# Fitting a minibinder to a helical face of Glr2609

The site on Glr2609, a protein from Gloeobacter, poses a problem of mixed chemistry. Its leucines, valines and methionine lie among glutamates, so a binder has to cover nonpolar surface while leaving the nearby charges with water or a suitable partner.

Target sequence: MRVFLDTNIVVSGVITPNGSPGRILHALRERRFELVSCVELAEEIVSVFGRPKIRQRYPHAVEALEQILALLLSETSMVVCQAGPLPTISDPADAVLLARAAAGGADYFVSGDKSDLLALDMYQNIKIVSAVQFLEILGENPVS

Starting binder sequence: MSLEEKIRKEFRKALEEGQPKTLKEAFYELKKVIEEFEKKYPEDTVVINMRQQFKNLEEILKKQ

Computed backbone of the complex, before any changes:
């Protein structure tokens, strides 16, 4: 199955590896699904971790940035072409990511705690799910 | 230490020293590392896959 991970899932998964996002990244490293991603997500992550205040405050910021970039480079289903019309949602950056997931043939879009995306439920053939819901789809323990 | 772990260690060093602020700058730093490992391990599957993925991303970045 092909899965697009929201920026917050990727960042949280690296920073706090024991939570639901971290367990999803672990499942990815075990090749339990194919990652769909895009240049816009990668640029957002580099922009955040490239800020001097972030690098000064978080001594592991460069390690986190490397983990994310290496994950993008080591997965073969990376980065997709631009797609058609954007969905109508409040955050334009999220609209772009969801459109890229559609262009990449994602089956699932895993969103953080973004009620606008989760309330949409579906976009085209993509099911929008929370991190906990996605772990349940993978057959993980739903209690965590 | 596995070859993938060695490549990632060199990625971290390059990112720390280069302090890239854009995706293009970050990929430039990683490209230098990949090319060094390609010279040493030209037939290693990890190196080949990373090189190919990097080429794909470079083409996408050129179109933007």
């Amino acid at each position: 199955m092909r899965v697009f991970l929201d920026t917050n899932i990727v960042v949280s998964g690296v920073i706090t590896p024991n939570g639901s996002p971290g367990r999803i990244l672990h499942a990815l490293r075990e090749r339990r699904f194919e990652l769909v991603s895009c240049v816009e997500l990668a640029e957002e992550i580099v922009s955040v971790f490239g800020r001097p205040k972030i690098r000064q405050r978080y001594p592991h910021a460069v390690e986190a940035l490397e983990q994310i970039l290496a994950l993008l480079l080591s997965e073969t289903s990376m980065v997709v072409c631009q797609a058609g019309p954007l969905p109508t949602i409040s955050d334009p950056a999220d609209a772009v990511l969801l459109a890229r997931a559609a262009a990449g043939g994602a089956d699932y879009f895993v969103s953080g705690d973004k009620s606008d995306l989760l309330a949409l439920d579906m976009y085209q053939n993509i099911k929008i799910v929370s991190a906990v819901q996605f772990l349940e789809i993978l057959g993980e323990n739903p209690v965590s | 230490m596995s070859l993938e772990e060695k490549i990632r260690k060199e990625f971290r060093k390059a990112l720390e020293e280069g302090q890239p602020k854009t995706l293009k700058e970050a990929f430039y730093e990683l490209k230098k590392v990949i090319e060094e490992f390609e010279k040493k391990y030209p037939e290693d599957t990890v190196v080949i896959n990373m090189r190919q993925q990097f080429k794909n991303l470079e083409e996408i970045l050129k179109k933007q």

The structures here are predictions, and every binding outcome is inferred from them rather than measured.

The binder has 64 residues and meets the target with three helices. On helix 1, Arg8 and Arg12 form salt bridges with target Glu66, while Phe11 and Leu15 lie against the same glutamate. Helix 2 sets Leu23 against target Ala42 and Glu43, and Leu30 against target Leu69. Helix 3 gathers Gln53, Phe54 and Leu57 around target Leu73 and extends to target Val39. Each substitution is made in the working design, the best so far, and judged against it.

## Q53N

Shortening binder Gln53 to asparagine leaves computed binding about level. This helix 3 residue still touches target Leu73 and adds a hydrogen bond to its backbone, but binder Leu61 loses contact with target Val39. Gain and loss may cancel, and the starting sequence remains the working design.

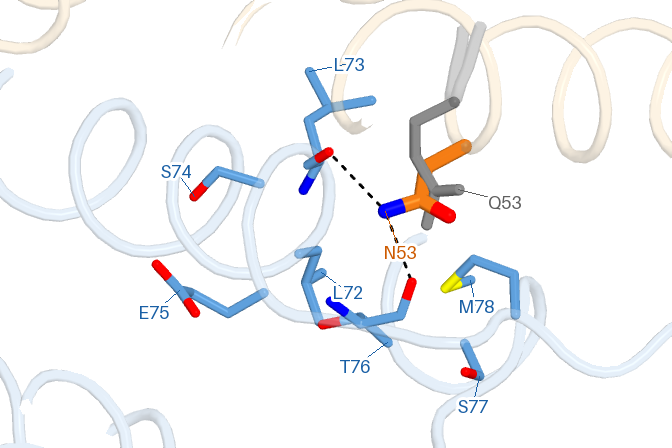
Q53N near target Leu73, Ser74 and Met78, with the old side chain gray, the new one orange and target residues blue. Throughout, dashed lines are the polar contacts of just the one model drawn; the text goes by what most predictions agree on, which may be fewer bonds.

## R8V

With valine replacing binder Arg8, computed binding goes down. Arginine reaches from helix 1 to target Ala70 and pairs with target Glu66, whereas the variant cannot be placed reliably. Valine is short and uncharged, so losing the salt bridge is a likely cause. Arg8 stays.

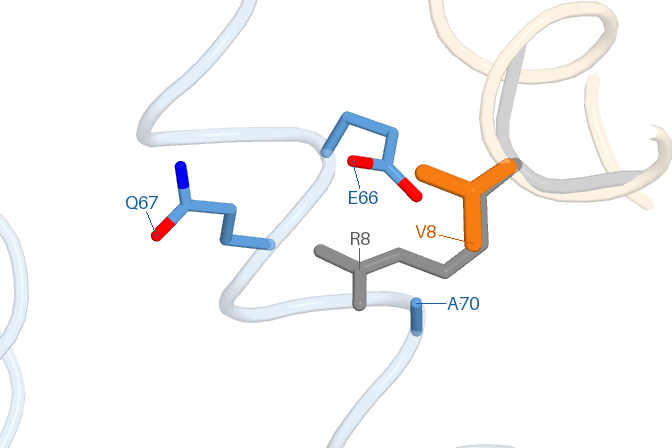
R8V laid onto the earlier design's pose, beside target Glu66, Gln67 and Ala70.

## L15Y

Changing binder Leu15 to tyrosine lowers computed binding. The helix 1 leucine nestles against target Leu65, Glu66 and Leu69, and no dependable complex emerges with tyrosine. Its longer ring and polar hydroxyl probably suit this largely nonpolar spot poorly, and leucine is kept.

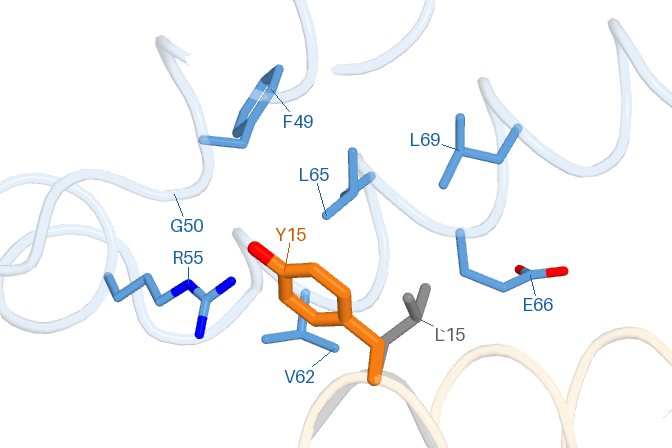
L15Y overlaid on the earlier pose, among target Val62, Leu65, Glu66 and Leu69.

## L57M

Binder Leu57 becomes methionine, and computed binding goes up. Leucine touches target Leu73 from helix 3; methionine keeps that contact and also reaches target Met78. Its longer, flexible chain seems to cover more nonpolar surface without bringing in a charge. L57M enters the working design.

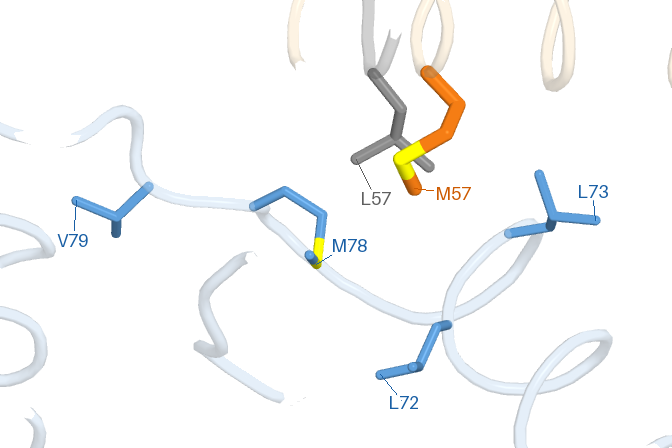
L57M with target Leu72, Leu73, Met78 and Val79.

## L23K

Lysine in place of binder Leu23 sends computed binding sharply down. Leucine rests on target Ala42 and Glu43, and its backbone hydrogen-bonds to that glutamate. The variant's placement is uncertain. Despite the acidic neighbours, this helix 2 position appears to need nonpolar bulk, and lysine is discarded.

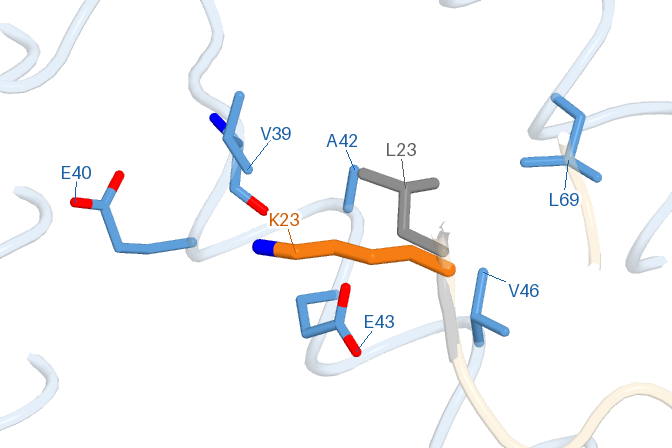
L23K laid onto the earlier pose, near target Ala42, Glu43 and Val46.

## M57S

When binder Met57 is cut back to serine, computed binding falls steeply. Methionine spans target Leu73 and Met78, while the serine design finds no convincing fit. A small polar group presumably leaves that patch uncovered, consistent with methionine's advantage over leucine. Met57 is retained.

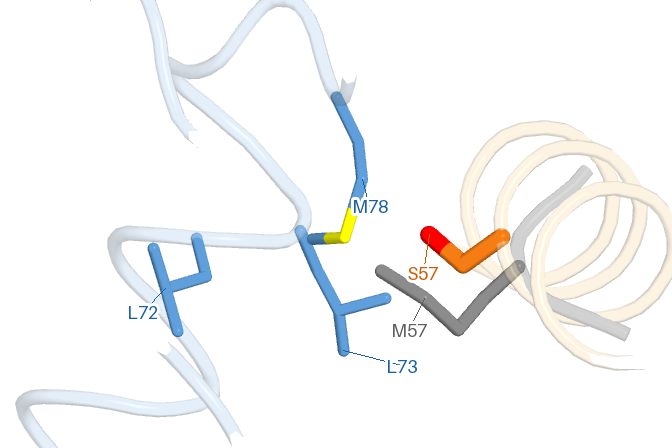
M57S beside target Leu72, Leu73 and Met78.

## P20N

Replacing binder Pro20 with asparagine brings a large drop in computed binding. This loop proline only grazes target Val46, Gly50 and Arg55, so its contacts hardly explain why the variant lacks a reliable pose. Proline restricts the backbone and may hold the turn between helices 1 and 2 in shape. It stays.

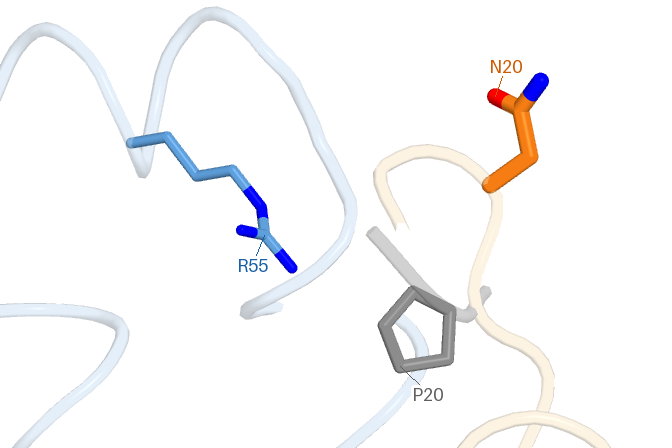
P20N overlaid on the earlier pose, next to target Arg55.

## Q64N

Asparagine at the binder's last residue, Gln64, makes little difference to computed binding. Both amides touch target Val39, and asparagine adds a hydrogen bond to the backbone of target Cys81. At a chain end, such a bond may merely replace one with water. The substitution is not carried forward.

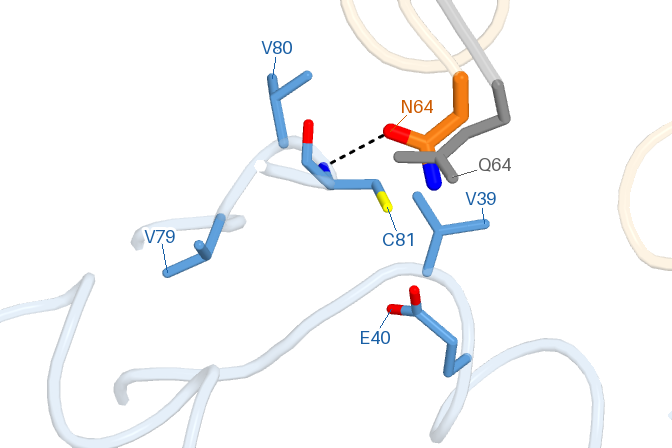
Q64N with target Val39, Val80 and Cys81.

## E16D

Trimming binder Glu16 to aspartate takes computed binding far down. Glutamate leans on target Val62 from helix 1, and the variant has no trustworthy placement. Charge is conserved, so shorter reach or aspartate's lower helix propensity may matter, though the contact alone does not explain so large a loss. Glu16 remains.

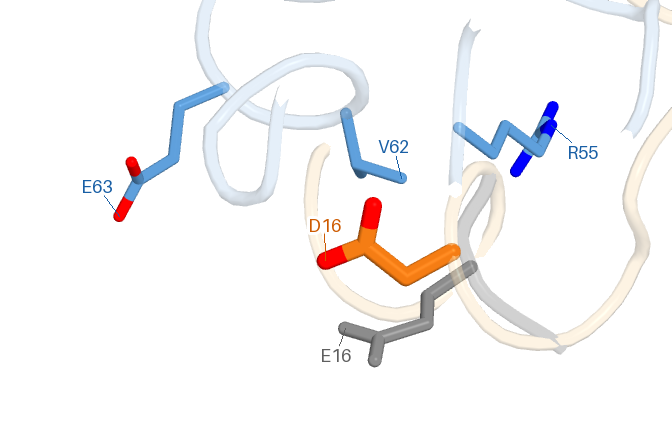
E16D laid onto the earlier pose, near target Arg55, Val62 and Glu63.

## A26I

Enlarging binder Ala26 to isoleucine cuts computed binding severely. Alanine lightly brushes target Val46 and Leu69 from helix 2; with isoleucine, the complex becomes uncertain. Light contact need not mean spare room, and a branched side chain may push the helices apart. Alanine is kept.

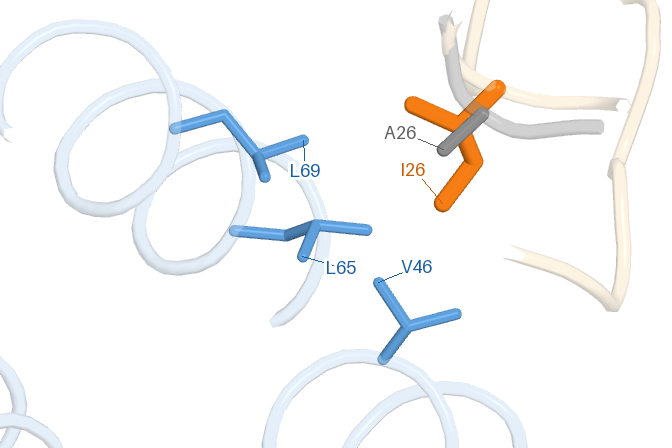
A26I facing target Val46, Leu65 and Leu69.

## R12N

Binder Arg12 changes to asparagine, and computed binding goes down a long way. The helix 1 arginine lies along target Glu63 and Glu66, forming a salt bridge with the latter. The variant yields no clear binding arrangement, plausibly because asparagine has neither the length nor the charge. Arg12 stays.

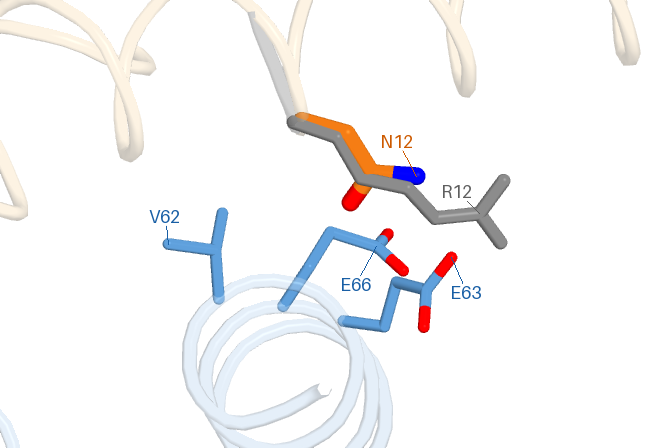
R12N overlaid on the earlier pose, with target Val62, Glu63 and Glu66.

## A26Y

With tyrosine at binder Ala26, computed binding plunges. Alanine's slight contact with target Val46 and Leu69 gives way to an unreliable model. An aromatic ring fares as poorly as branched isoleucine, which suggests that size is the obstacle. The working design is unchanged.

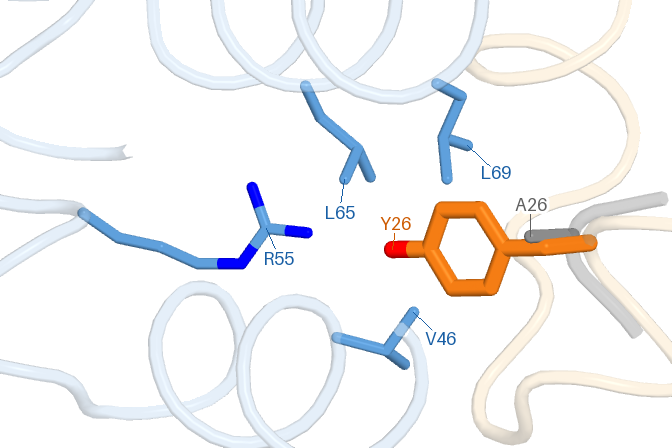
A26Y among target Val46, Arg55, Leu65 and Leu69.

## L61M

Swapping binder Leu61 for methionine lowers computed binding greatly. Leucine meets target Val39 near the end of helix 3, and the variant cannot be positioned with confidence. The exchange that helps at position 57 may here remove a useful branched shape, although the size of the loss is unexplained. Leucine stays.

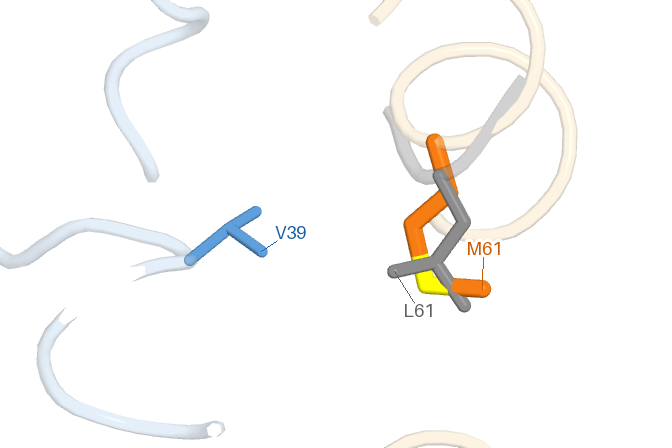
L61M laid onto the earlier pose, beside target Val39.

## L61E

Glutamate at binder Leu61 brings computed binding down. It keeps no steady hold on the target, where leucine touches Val39, and binder Met57 loses target Leu73. Binder Gln53 gains a hydrogen bond to the backbone of target Thr76, and binder Ile60 meets target Val80. These gains apparently cannot repay the lost nonpolar contacts, and the design is set aside.

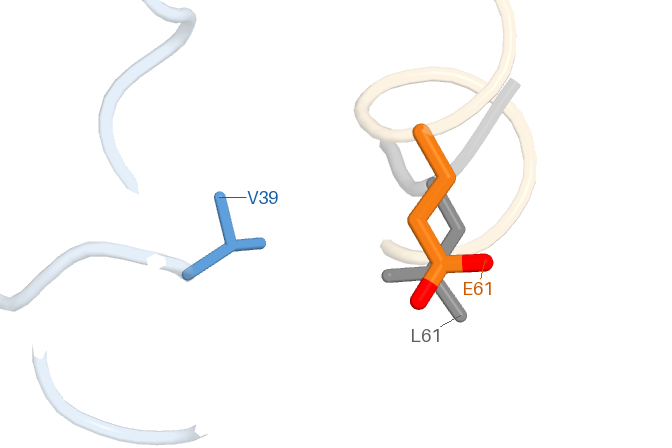
L61E with target Val39.

## R12Y

Putting tyrosine in place of binder Arg12 drives computed binding far down. Arginine's contacts with target Glu63 and Glu66 give way to an uncertain complex. Tyrosine offers bulk and a hydrogen-bonding group but, like asparagine, no positive charge, which points to the salt bridge as the important feature. Arginine is retained.

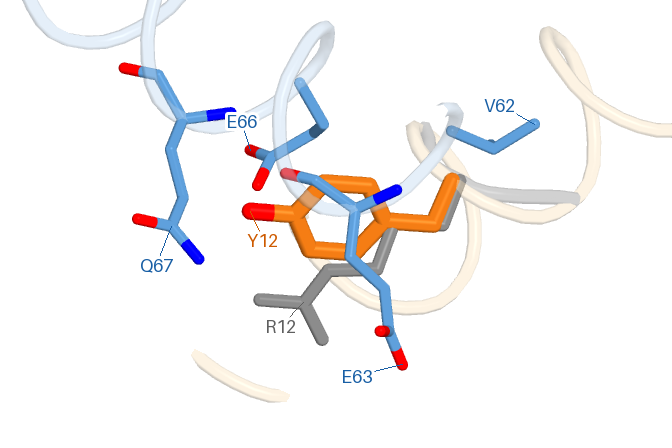
R12Y overlaid on the earlier pose, near target Glu63, Glu66 and Gln67.

## K63R

Exchanging binder Lys63 for arginine leaves computed binding essentially flat. Either side chain rests against target Val80 from the end of helix 3. Both are long and positive, and arginine finds no new partner, which probably explains the tie. The working design keeps lysine.

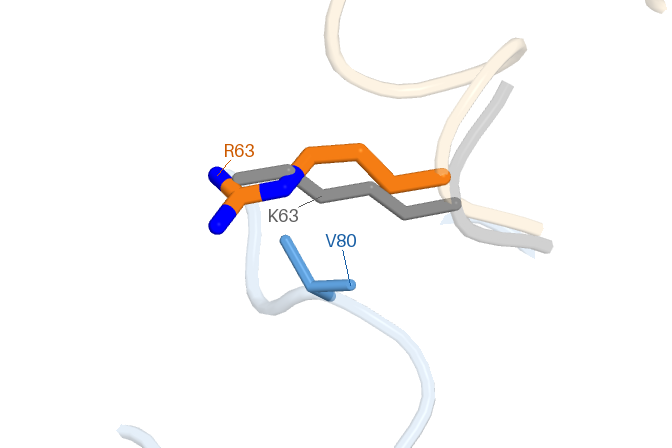
K63R next to target Val80.

## L23F

When binder Leu23 becomes phenylalanine, computed binding goes up strongly. The residue keeps its contacts with target Ala42 and Glu43, including the hydrogen bond from its own backbone, and now reaches target Val46 and Leu69. Binder Ile60 also gains contact with target Val80. The ring appears to fill nonpolar space between target helices, a setting that would also explain lysine's poor showing. L23F joins L57M in the working design.

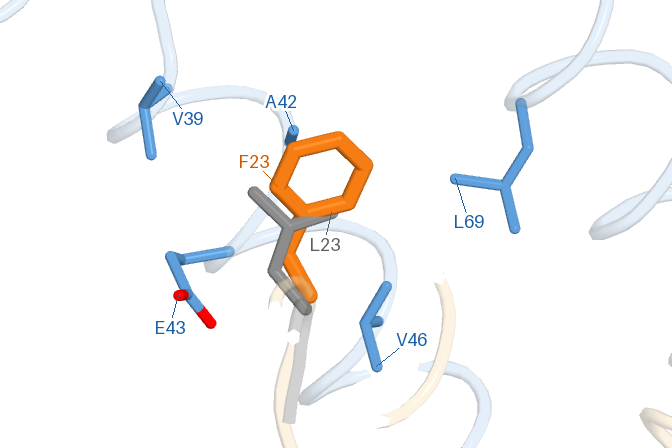
L23F among target Ala42, Glu43, Val46 and Leu69.

## F11R

Arginine in place of binder Phe11 makes computed binding fall heavily. The helix 1 ring lies against target Glu66, but offering that glutamate another positive charge produces no credible pose. Binder Arg8 and Arg12 already pair with it, and the ring may be needed to support the binder's own packing. Phe11 remains.

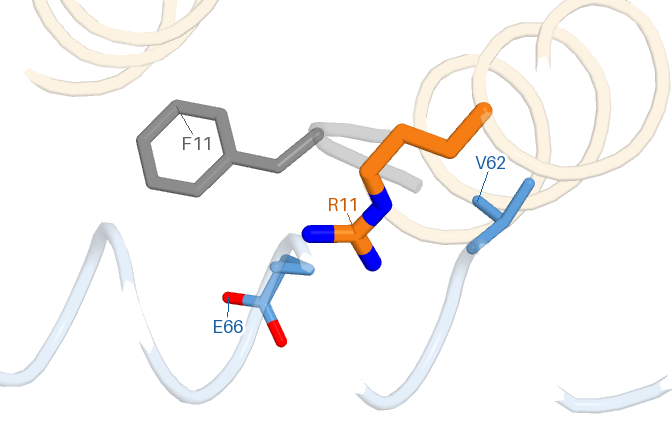
F11R laid onto the earlier pose, beside target Val62 and Glu66.

## L61Q

Binder Leu61 is replaced by glutamine, and computed binding goes down. The contact with target Val39 disappears with no stable replacement, and binder Gln19 loses touch with target Arg55. Since neutral glutamine and charged glutamate both fall short, charge alone is an unlikely cause. A preference for leucine's shape fits all three variants, though the contacts do not show why methionine fares worst. Leu61 is kept.

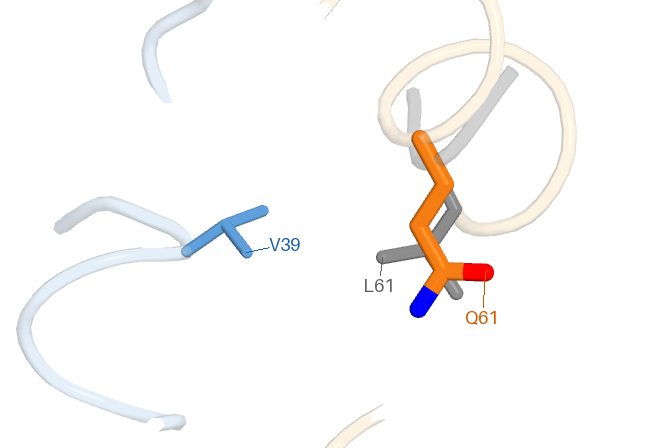
L61Q beside target Val39.

## The design with L23F and L57M

The best design overall carries L23F and L57M. Its computed binding is far above that of the start, and its interface is predicted with confidence.

Final binder sequence: MSLEEKIRKEFRKALEEGQPKTFKEAFYELKKVIEEFEKKYPEDTVVINMRQQFKNMEEILKKQ

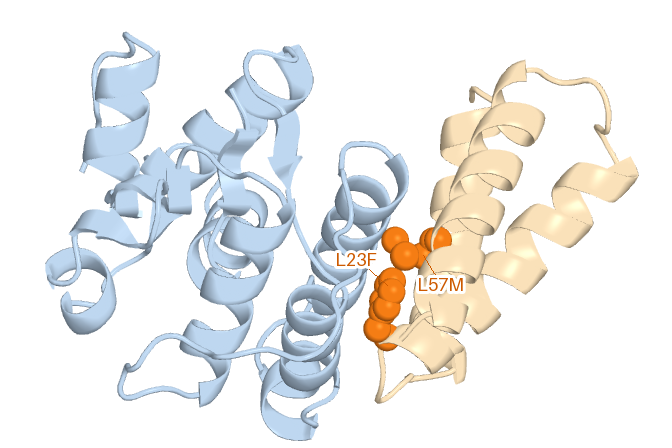
The whole final complex, with the target pale blue, the binder pale orange and the L23F and L57M side chains as orange spheres.

## What this target wants from a binder

The predictions favor fuller coverage of the target's nonpolar surface at two binder positions. Phenylalanine at 23 extends from target Ala42 and Glu43 to Val46 and Leu69, and methionine at 57 bridges target Leu73 and Met78. Binder Phe27, Leu30, Phe54 and Ile60 add to this nonpolar face, though no substitution tests them. Against target Val39, leucine is the best residue tried at binder position 61.

Around target Glu66, the models favor long, positive side chains at binder positions 8 and 12, supported by binder Phe11, Leu15 and Glu16. They also prefer the binder's loop proline at 20 and small alanine at 26. Conservative changes at binder positions 53, 63 and 64 are tolerated but bring no clear predicted gain, even when they add a hydrogen bond.

The predictions argue against removing the helix 1 arginines, enlarging binder residues 15 or 26, and placing polar or charged side chains at binder positions 11, 23, 57 or 61, even where a target glutamate is close. Similar chemistry is no guarantee either, since E16D and L61M both take computed binding sharply down.